A methionine sits in a loop of our target, the UPF0235 protein ENN85_05620 from Methanomicrobiales. Around its greasy side chain lies a mixed surface of acids, lysines and small alanines. Against this site we have a helical minibinder of 66 residues. All the structures and binding effects here are computed estimates, and only experiments could confirm them.

Here is the target: MFAQAIQEDETGAIISLDVSPGARKDRFPAGYNEWRKSISCQIRAPPVEGKANKAIQAAVASALGVPKADVAIISGATSSQKRVRIEMMTKDEVIARLSPAFAPGHAP

And here is the starting binder: DFMPLVRQVQREIKREFGLTDAESEALRAELEKYARRMEARGIKVTYEHLRGHAERVADDILERRQ

In silico complex, binder last:
């Protein structure tokens, strides 16, 4: 269940991401990895950290309808496993905004 | 009062990112708006919050130059 990828702190919601760089197009959410408890994120940017991080911020911000500057990458130690904070948004708000992409019959 | 922190961060980011005076003023306006949103939600405005947000705004400014 994708909600397990979402936590929160005093500042905002925190989303665990499974990132795939070098894709044909940007897509977030791009599915849920139950094993890693992470939401998949596909980006066109190459696996160069600065470019990948900017593409992730843009894709996440677009999907949630928030300013890019409100999306902070707070953990990027591993190349494919990242955490982002959505400032001033609750876990429940993020779940609500992402739920349509995980609805039955919806193709990510 | 968060304005002293906003101006401190404004100066640091202008220097570090090489922002013009106009870009630096745009950054200050964004930081002030950001800080007001935090206060409205009862979140204490810290240097770390302002610094992180400012870096992301400055990155956007530099991208738009291209």
């Amino acid at each position: 269940m994708f909600a397990q990828a979402i936590q929160e702190d005093e500042t905002g919601a925190i989303i665990s991401l499974d990132v795939s760089p070098g894709a044909r197009k940007d897509r977030f959410p791009a599915g849920y990895n139950e094993w890693r408890k992470s939401i998949s994120c596909q980006i066109r940017a190459p696996p160069v950290e600065g470019k990948a991080n900017k593409a992730i911020q843009a894709a996440v911000a677009s999907a949630l309808g928030v300013p890019k500057a409100d999306v902070a990458i707070i953990s990027g130690a591993t190349s494919s496993q990242k955490r982002v904070r959505i400032e001033m948004m609750t876990k429940d708000e993020v779940i609500a905004r992402l739920s349509p992409a995980f609805a039955p019959g919806h193709a990510p | 009062d968060f304005m002293p922190l906003v101006r401190q961060v404004q100066r640091e980011i202008k220097r570090e990112f090489g922002l013009t005076d106009a870009e630096s003023e745009a950054l200050r306006a964004e930081l002030e708006k950001y800080a007001r949103r935090m206060e409205a939600r009862g979140i204490k405005v810290t240097y770390e919050h302002l610094r992180g947000h400012a870096e992301r705004v400055a990155d956007d400014i530099l991208e738009r130059r291209q």

That methionine is the target's M88, and the binder's second helix meets it with Y34, R37, M38 and R41. The third helix brings H53 and R56 to the target's A69, and D60 and E63 to its K68. Every swap is in the binder, and every mutant is compared with the baseline, the best design so far.

## Mutant 1

We begin with Y34L/R41M/E63W, which ranks worse. In the baseline, Y34 hydrogen-bonds to the target's E87, R41 to the backbone of its M88, and E63 pairs with its K68. The hydrophobic replacements cannot reproduce that polar network, which may be why the mutant has no reliable placement.

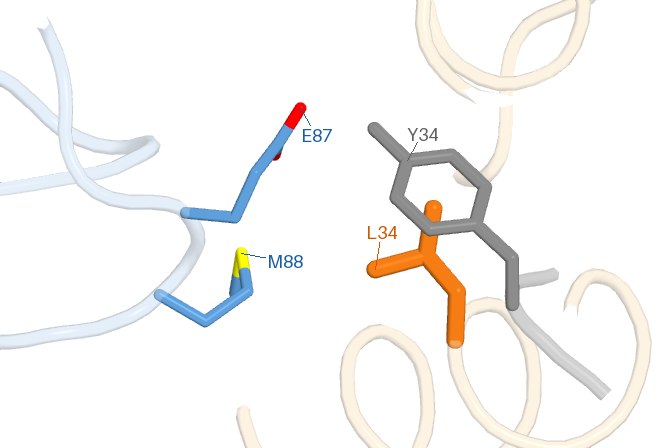
Y34L beside the target's E87 and M88, with the old side chain gray, the new one orange and target residues blue. In every panel, a dashed line is a polar contact in that particular model; the text follows the consensus of the predictions, so the two can differ.

## Mutant 2

R56E/E63W is computed to be strongly unfavorable. R56 normally lies against the target's A69 and A72, hydrogen-bonds to the A69 backbone and forms a salt bridge with E87. A glutamate would plausibly repel that acid, while W63 gives up a charge pair too. No convincing complex emerges.

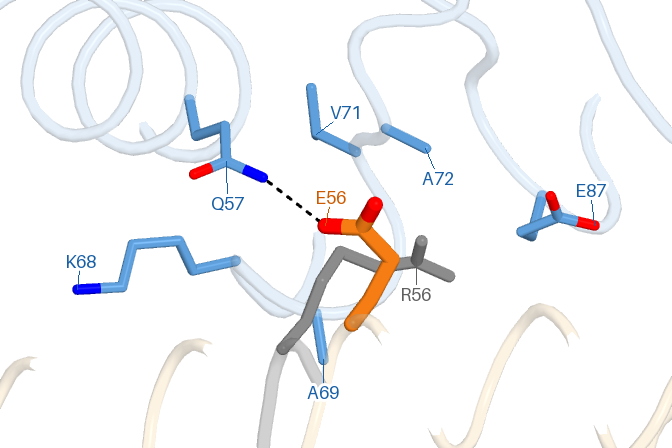
R56E with the target's A69, A72 and E87.

## Mutant 3

With R37I/R41L/R56M, the modelled interaction gets much weaker. These arginines reach the target's D70, M88 backbone and E87, respectively. The binding mode becomes uncertain, suggesting that greasy side chains alone cannot stand in for their charged tips.

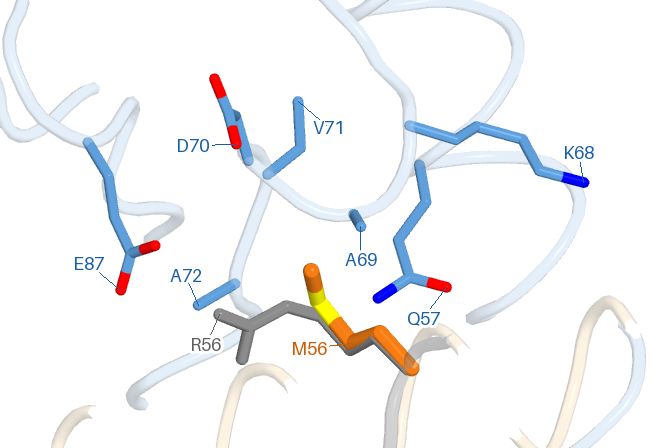
R56M, laid onto the baseline's pose, near the target's A69, A72 and E87.

## Mutant 4

R41K/R56Q looks gentler, and it ranks far worse. Lysine keeps the charge and glutamine can still donate hydrogen bonds, but neither has arginine's broad guanidinium group. Perhaps the contacts with the target's M88, A69 and E87 need that reach and shape; the mutant's position is unresolved.

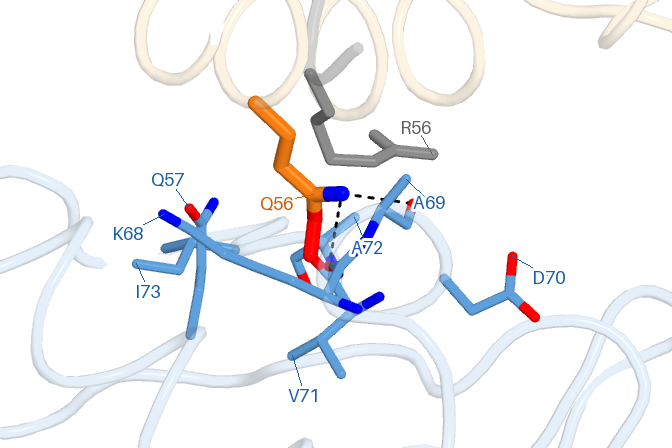
R56Q near the target's A69, D70 and A72.

## Mutant 5

I43L/R56M/D59E is expected to hurt badly. I43 only grazes the target's E10 and M88, D59 only grazes its K54, and both swaps are conservative. Suspicion therefore falls on losing R56, though there is no trustworthy pose to inspect.

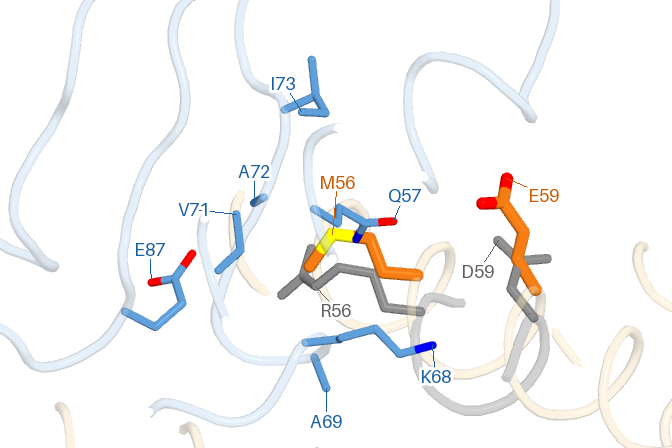
R56M/D59E with the target's Q57, A69, A72 and E87.

## Mutant 6

Y34H/I43E also ranks far worse, and it finds no settled arrangement. Histidine is shorter than tyrosine and may fail to span the target's E87 and M88. Meanwhile, the binder's E43 would bring an acid close to the target's E10. Either could contribute.

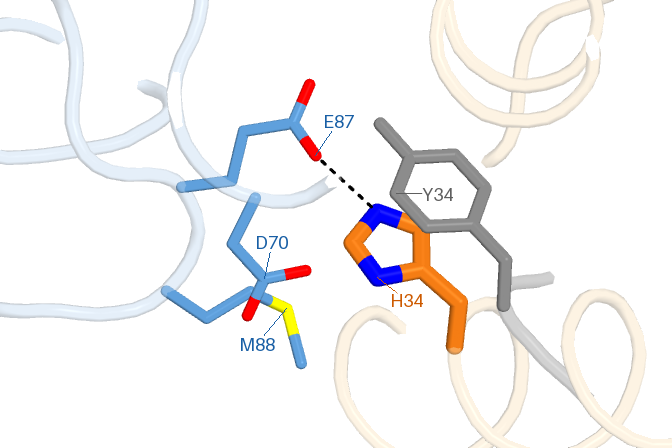
Y34H beside the target's D70, E87 and M88.

## Mutant 7

The modelled interaction weakens sharply with M38K/R56H. Lysine puts a charge where M38 rested on the target's M88, and histidine is probably too short and too weakly charged to take over the bridge to its E87. The docking is too uncertain to separate these effects.

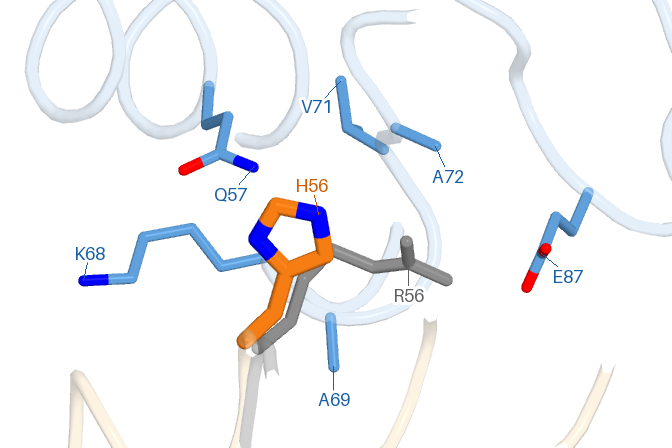
R56H, overlaid on the baseline's pose, with the target's A69, A72 and E87.

## Mutant 8

R7E ranks about the same. Position 7 lies in the first helix, and neither residue makes lasting contact with the target, which probably explains why a charge reversal passes unnoticed. We keep R7.

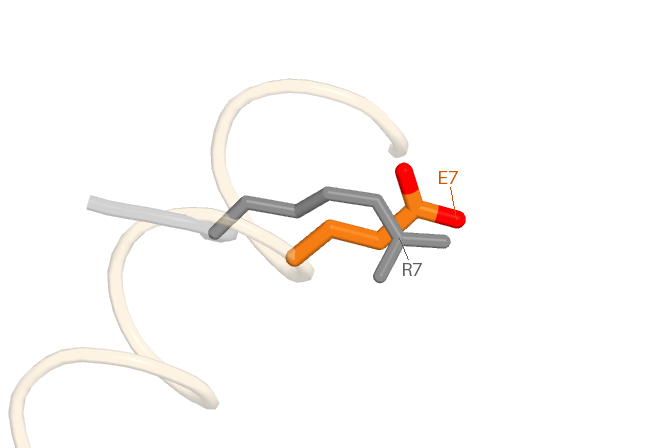
R7E, with no target residue close enough to draw.

## Mutant 9

H53F/R56S is computed to be very unfavorable. Both original side chains hydrogen-bond to the backbone of the target's A69. Phenylalanine cannot do that, and serine is far too short to cover what arginine did. We get no dependable complex, and cannot yet divide the blame.

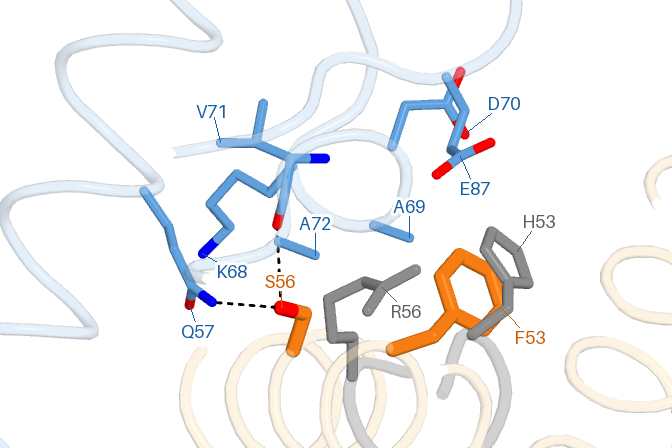
H53F/R56S near the target's A69, D70, A72 and E87.

## Mutant 10

R37E/R41L/E63A ranks far worse. The first swap turns the partner of the target's D70 into a like charge, and the others remove the groups that hold its M88 backbone and K68. R56 is still present, yet the pose is unreliable, so that arginine apparently cannot do the job alone.

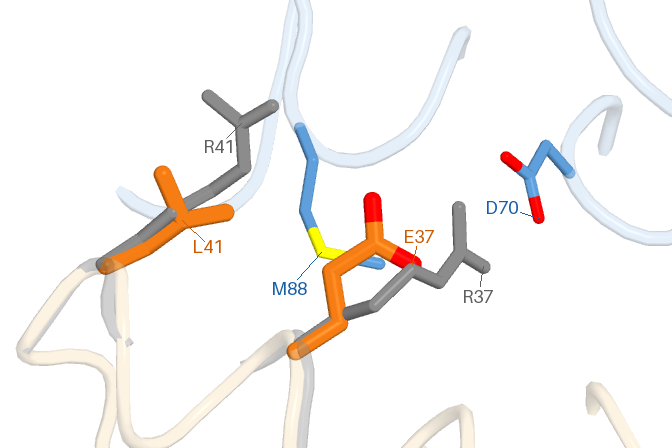
R37E/R41L, placed on the baseline's pose, beside the target's D70 and M88.

## Mutant 11

With M38A, the modelled interaction gets stronger. Alanine still touches the target's M88, and the neighbors gain: R41 forms a salt bridge with the target's E93, I43 settles against M88, and H53 against D70. A smaller side chain seems to let the surfaces fit more closely. This swap acts alone, so it earns the credit and enters the baseline.

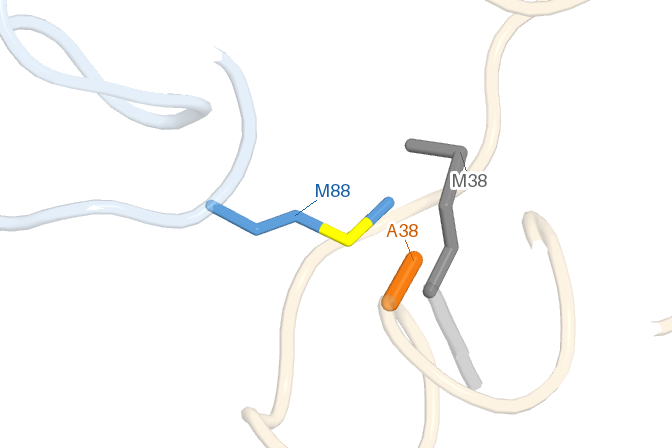
M38A against the target's M88.

## Mutant 12

A35G/H53Y is expected to help. Position 35 stays out of steady contact. At 53, tyrosine continues to lean on the target's A69 and D70, but loses the hydrogen bonds that histidine makes in the baseline, to the A69 backbone and E87. The larger ring may fit better, though the contacts do not really explain the gain. Both swaps go forward.

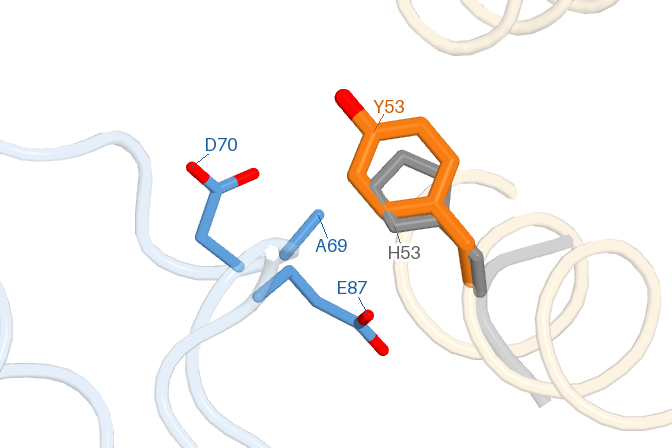
H53Y with the target's A69, D70 and E87.

## Mutant 13

I43Q/Y53H/E63D ranks worse. Histidine recovers its hydrogen bonds, Q43 finds the backbone of the target's E10, and the acid at 63 switches from the target's K68 to K54. But the isoleucine's packing against T11 and M88 disappears, as does the binder's bond from Y34 to E87. The new polar contacts seem not to repay those losses.

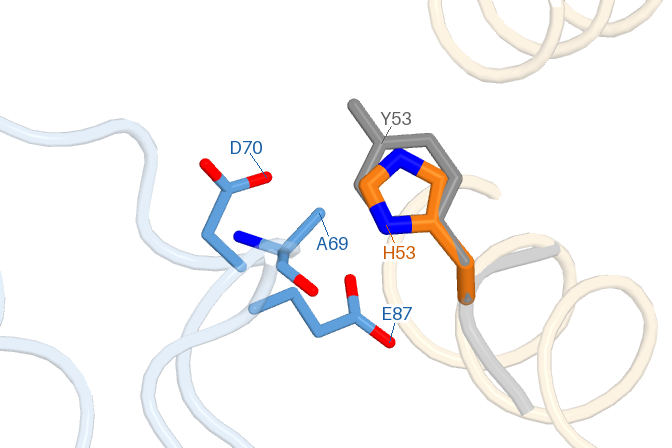
Y53H near the target's A69, D70 and E87.

## Mutant 14

K44P/T46I/D60E is computed to be favorable. In the binder's loop, where neither original residue made steady contact, I46 now rests on the target's T11 and P44 brushes E10 and T11. The binder's H49 also gains contact with the target's R85.

There are costs: positions 60 and 63 both lose their salt bridges to the target's K68, and Y53 slips off its D70. Better packing, perhaps with a loop stiffened by proline, may outweigh them. All three swaps join the baseline, with the credit undivided.

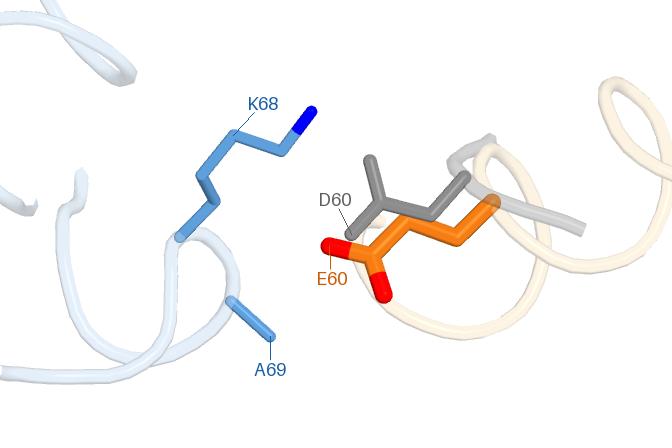
D60E beside the target's K68 and A69.

## Mutant 15

A38F/R56Q/E60D is expected to hurt severely. E60 makes only glancing contact, so the other swaps are likelier causes. Phenylalanine may crowd the target's M88, and glutamine displaces an arginine that now lies along its A69, V71 and A72 while bridging to E87. No credible pose remains.

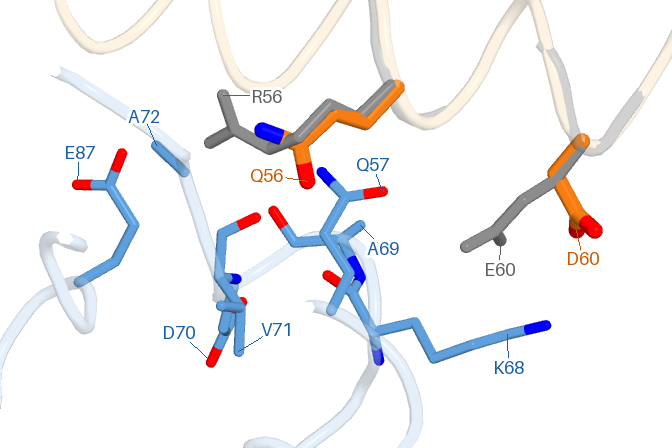
R56Q/E60D, superimposed on the baseline's pose, with the target's K68, A69, A72 and E87.

## Mutant 16

For Y34N/R37T/I43Y, the modelled interaction is much weaker, and here we can inspect the contacts. N34 loses the hydrogen bond to the target's E87 and hardly reaches M88. T37 still touches M88 but has no bridge to D70, and the binder's R41 lets go of E93. Y43 keeps the packing on T11 and M88, so the damage probably lies along the second helix.

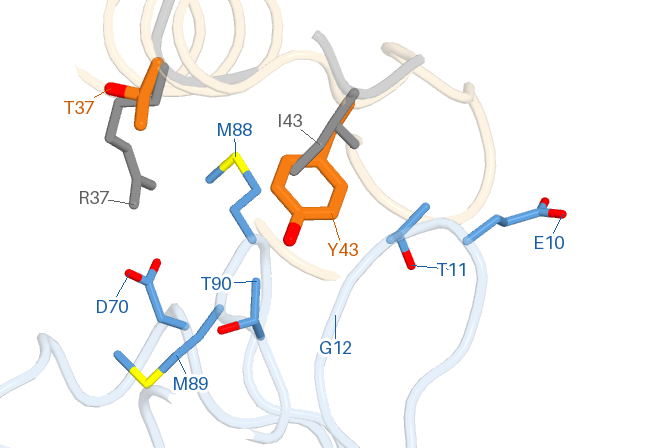
R37T/I43Y among the target's T11, D70 and M88.

## Mutant 17

R41N/Y53W ranks worse. Tryptophan stays against the target's A69 and adds a hydrogen bond to D70. The short asparagine, however, falls out of contact, giving up both M88 and the bridge to E93. That looks like the greater loss.

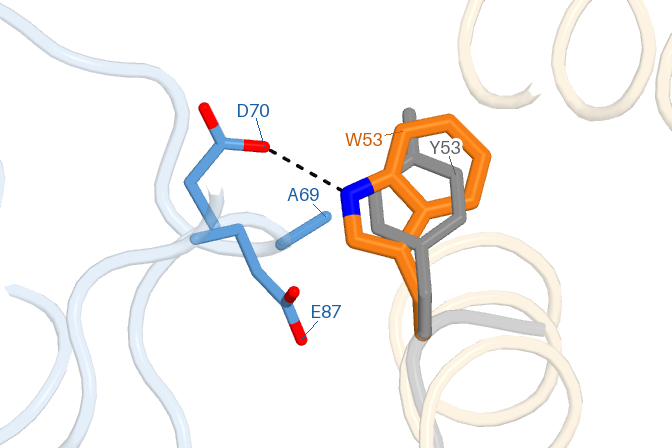
Y53W with the target's A69, D70 and E87.

## Mutant 18

Q8R is computed to be roughly neutral. This is another first-helix position, and neither glutamine nor arginine holds on to the target. The baseline stands.

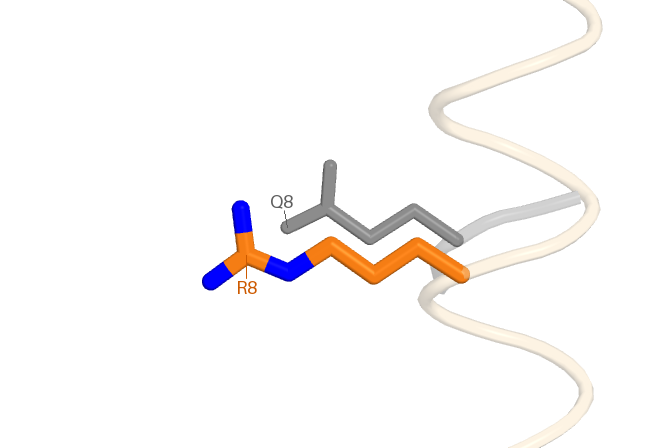
Q8R, with no target residue near enough to show.

## Mutant 19

With Y53F/E63R, the modelled interaction is essentially unchanged. Phenylalanine covers the target's A69 as tyrosine does, suggesting that the hydroxyl is dispensable. R63 abandons the baseline's salt bridge to the target's K54 and sits near the like charge of K68, while the binder's H49 loses its packing on T11. The contacts do not tell us why this costs so little. Neither swap is kept.

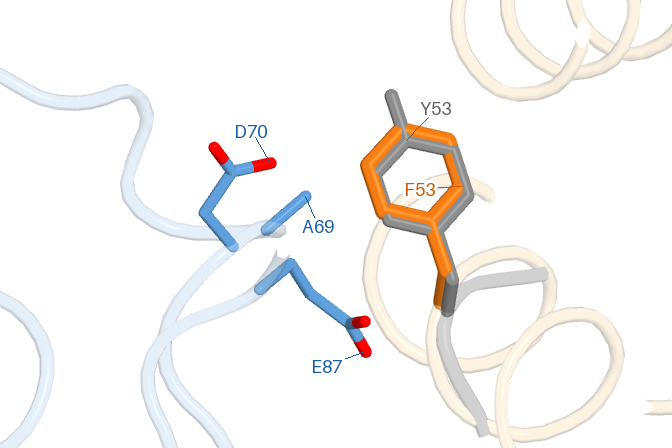
Y53F beside the target's A69, D70 and E87.

## What the target wants

The best design overall is mutant 14, carrying A35G/M38A/K44P/T46I/H53Y/D60E. It ranks far better than the start, and its interface is predicted with confidence.

Here is its sequence: DFMPLVRQVQREIKREFGLTDAESEALRAELEKYGRRAEARGIPVIYEHLRGYAERVADEILERRQ

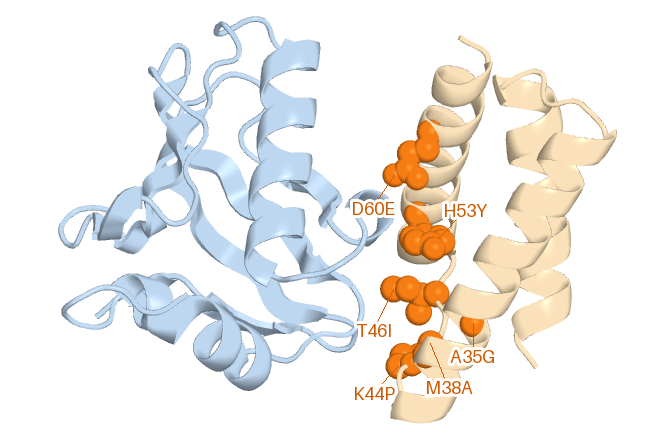
The whole final complex, with the target pale blue, the binder pale orange and side chains that differ from the start as orange spheres.

The predictions favor a binder that surrounds the target's M88 and answers the acids nearby. That means tyrosine at 34 for E87, and arginines at 37 for D70, at 41 for the M88 backbone and E93, and at 56 for the A69 backbone and E87. Every mutant that replaces one of these ranks worse, and far worse whenever R56 goes, although none changes them in isolation.

Among these long side chains, the predictions favor a small one at 38, the only gain traced to a single swap. They also favor hydrophobic loop residues at 43 and 46 against the target's T11, where H49 contributes as well, and an aromatic ring at 53 over its A69. The binder's salt bridges to the target's lysines look negotiable, and charge changes at 7 and 8 make little predicted difference.

So avoid bulk or charge at 38, avoid shortening Y34 or trading away the interface arginines, and avoid pointing acids at the target's D70 and E87.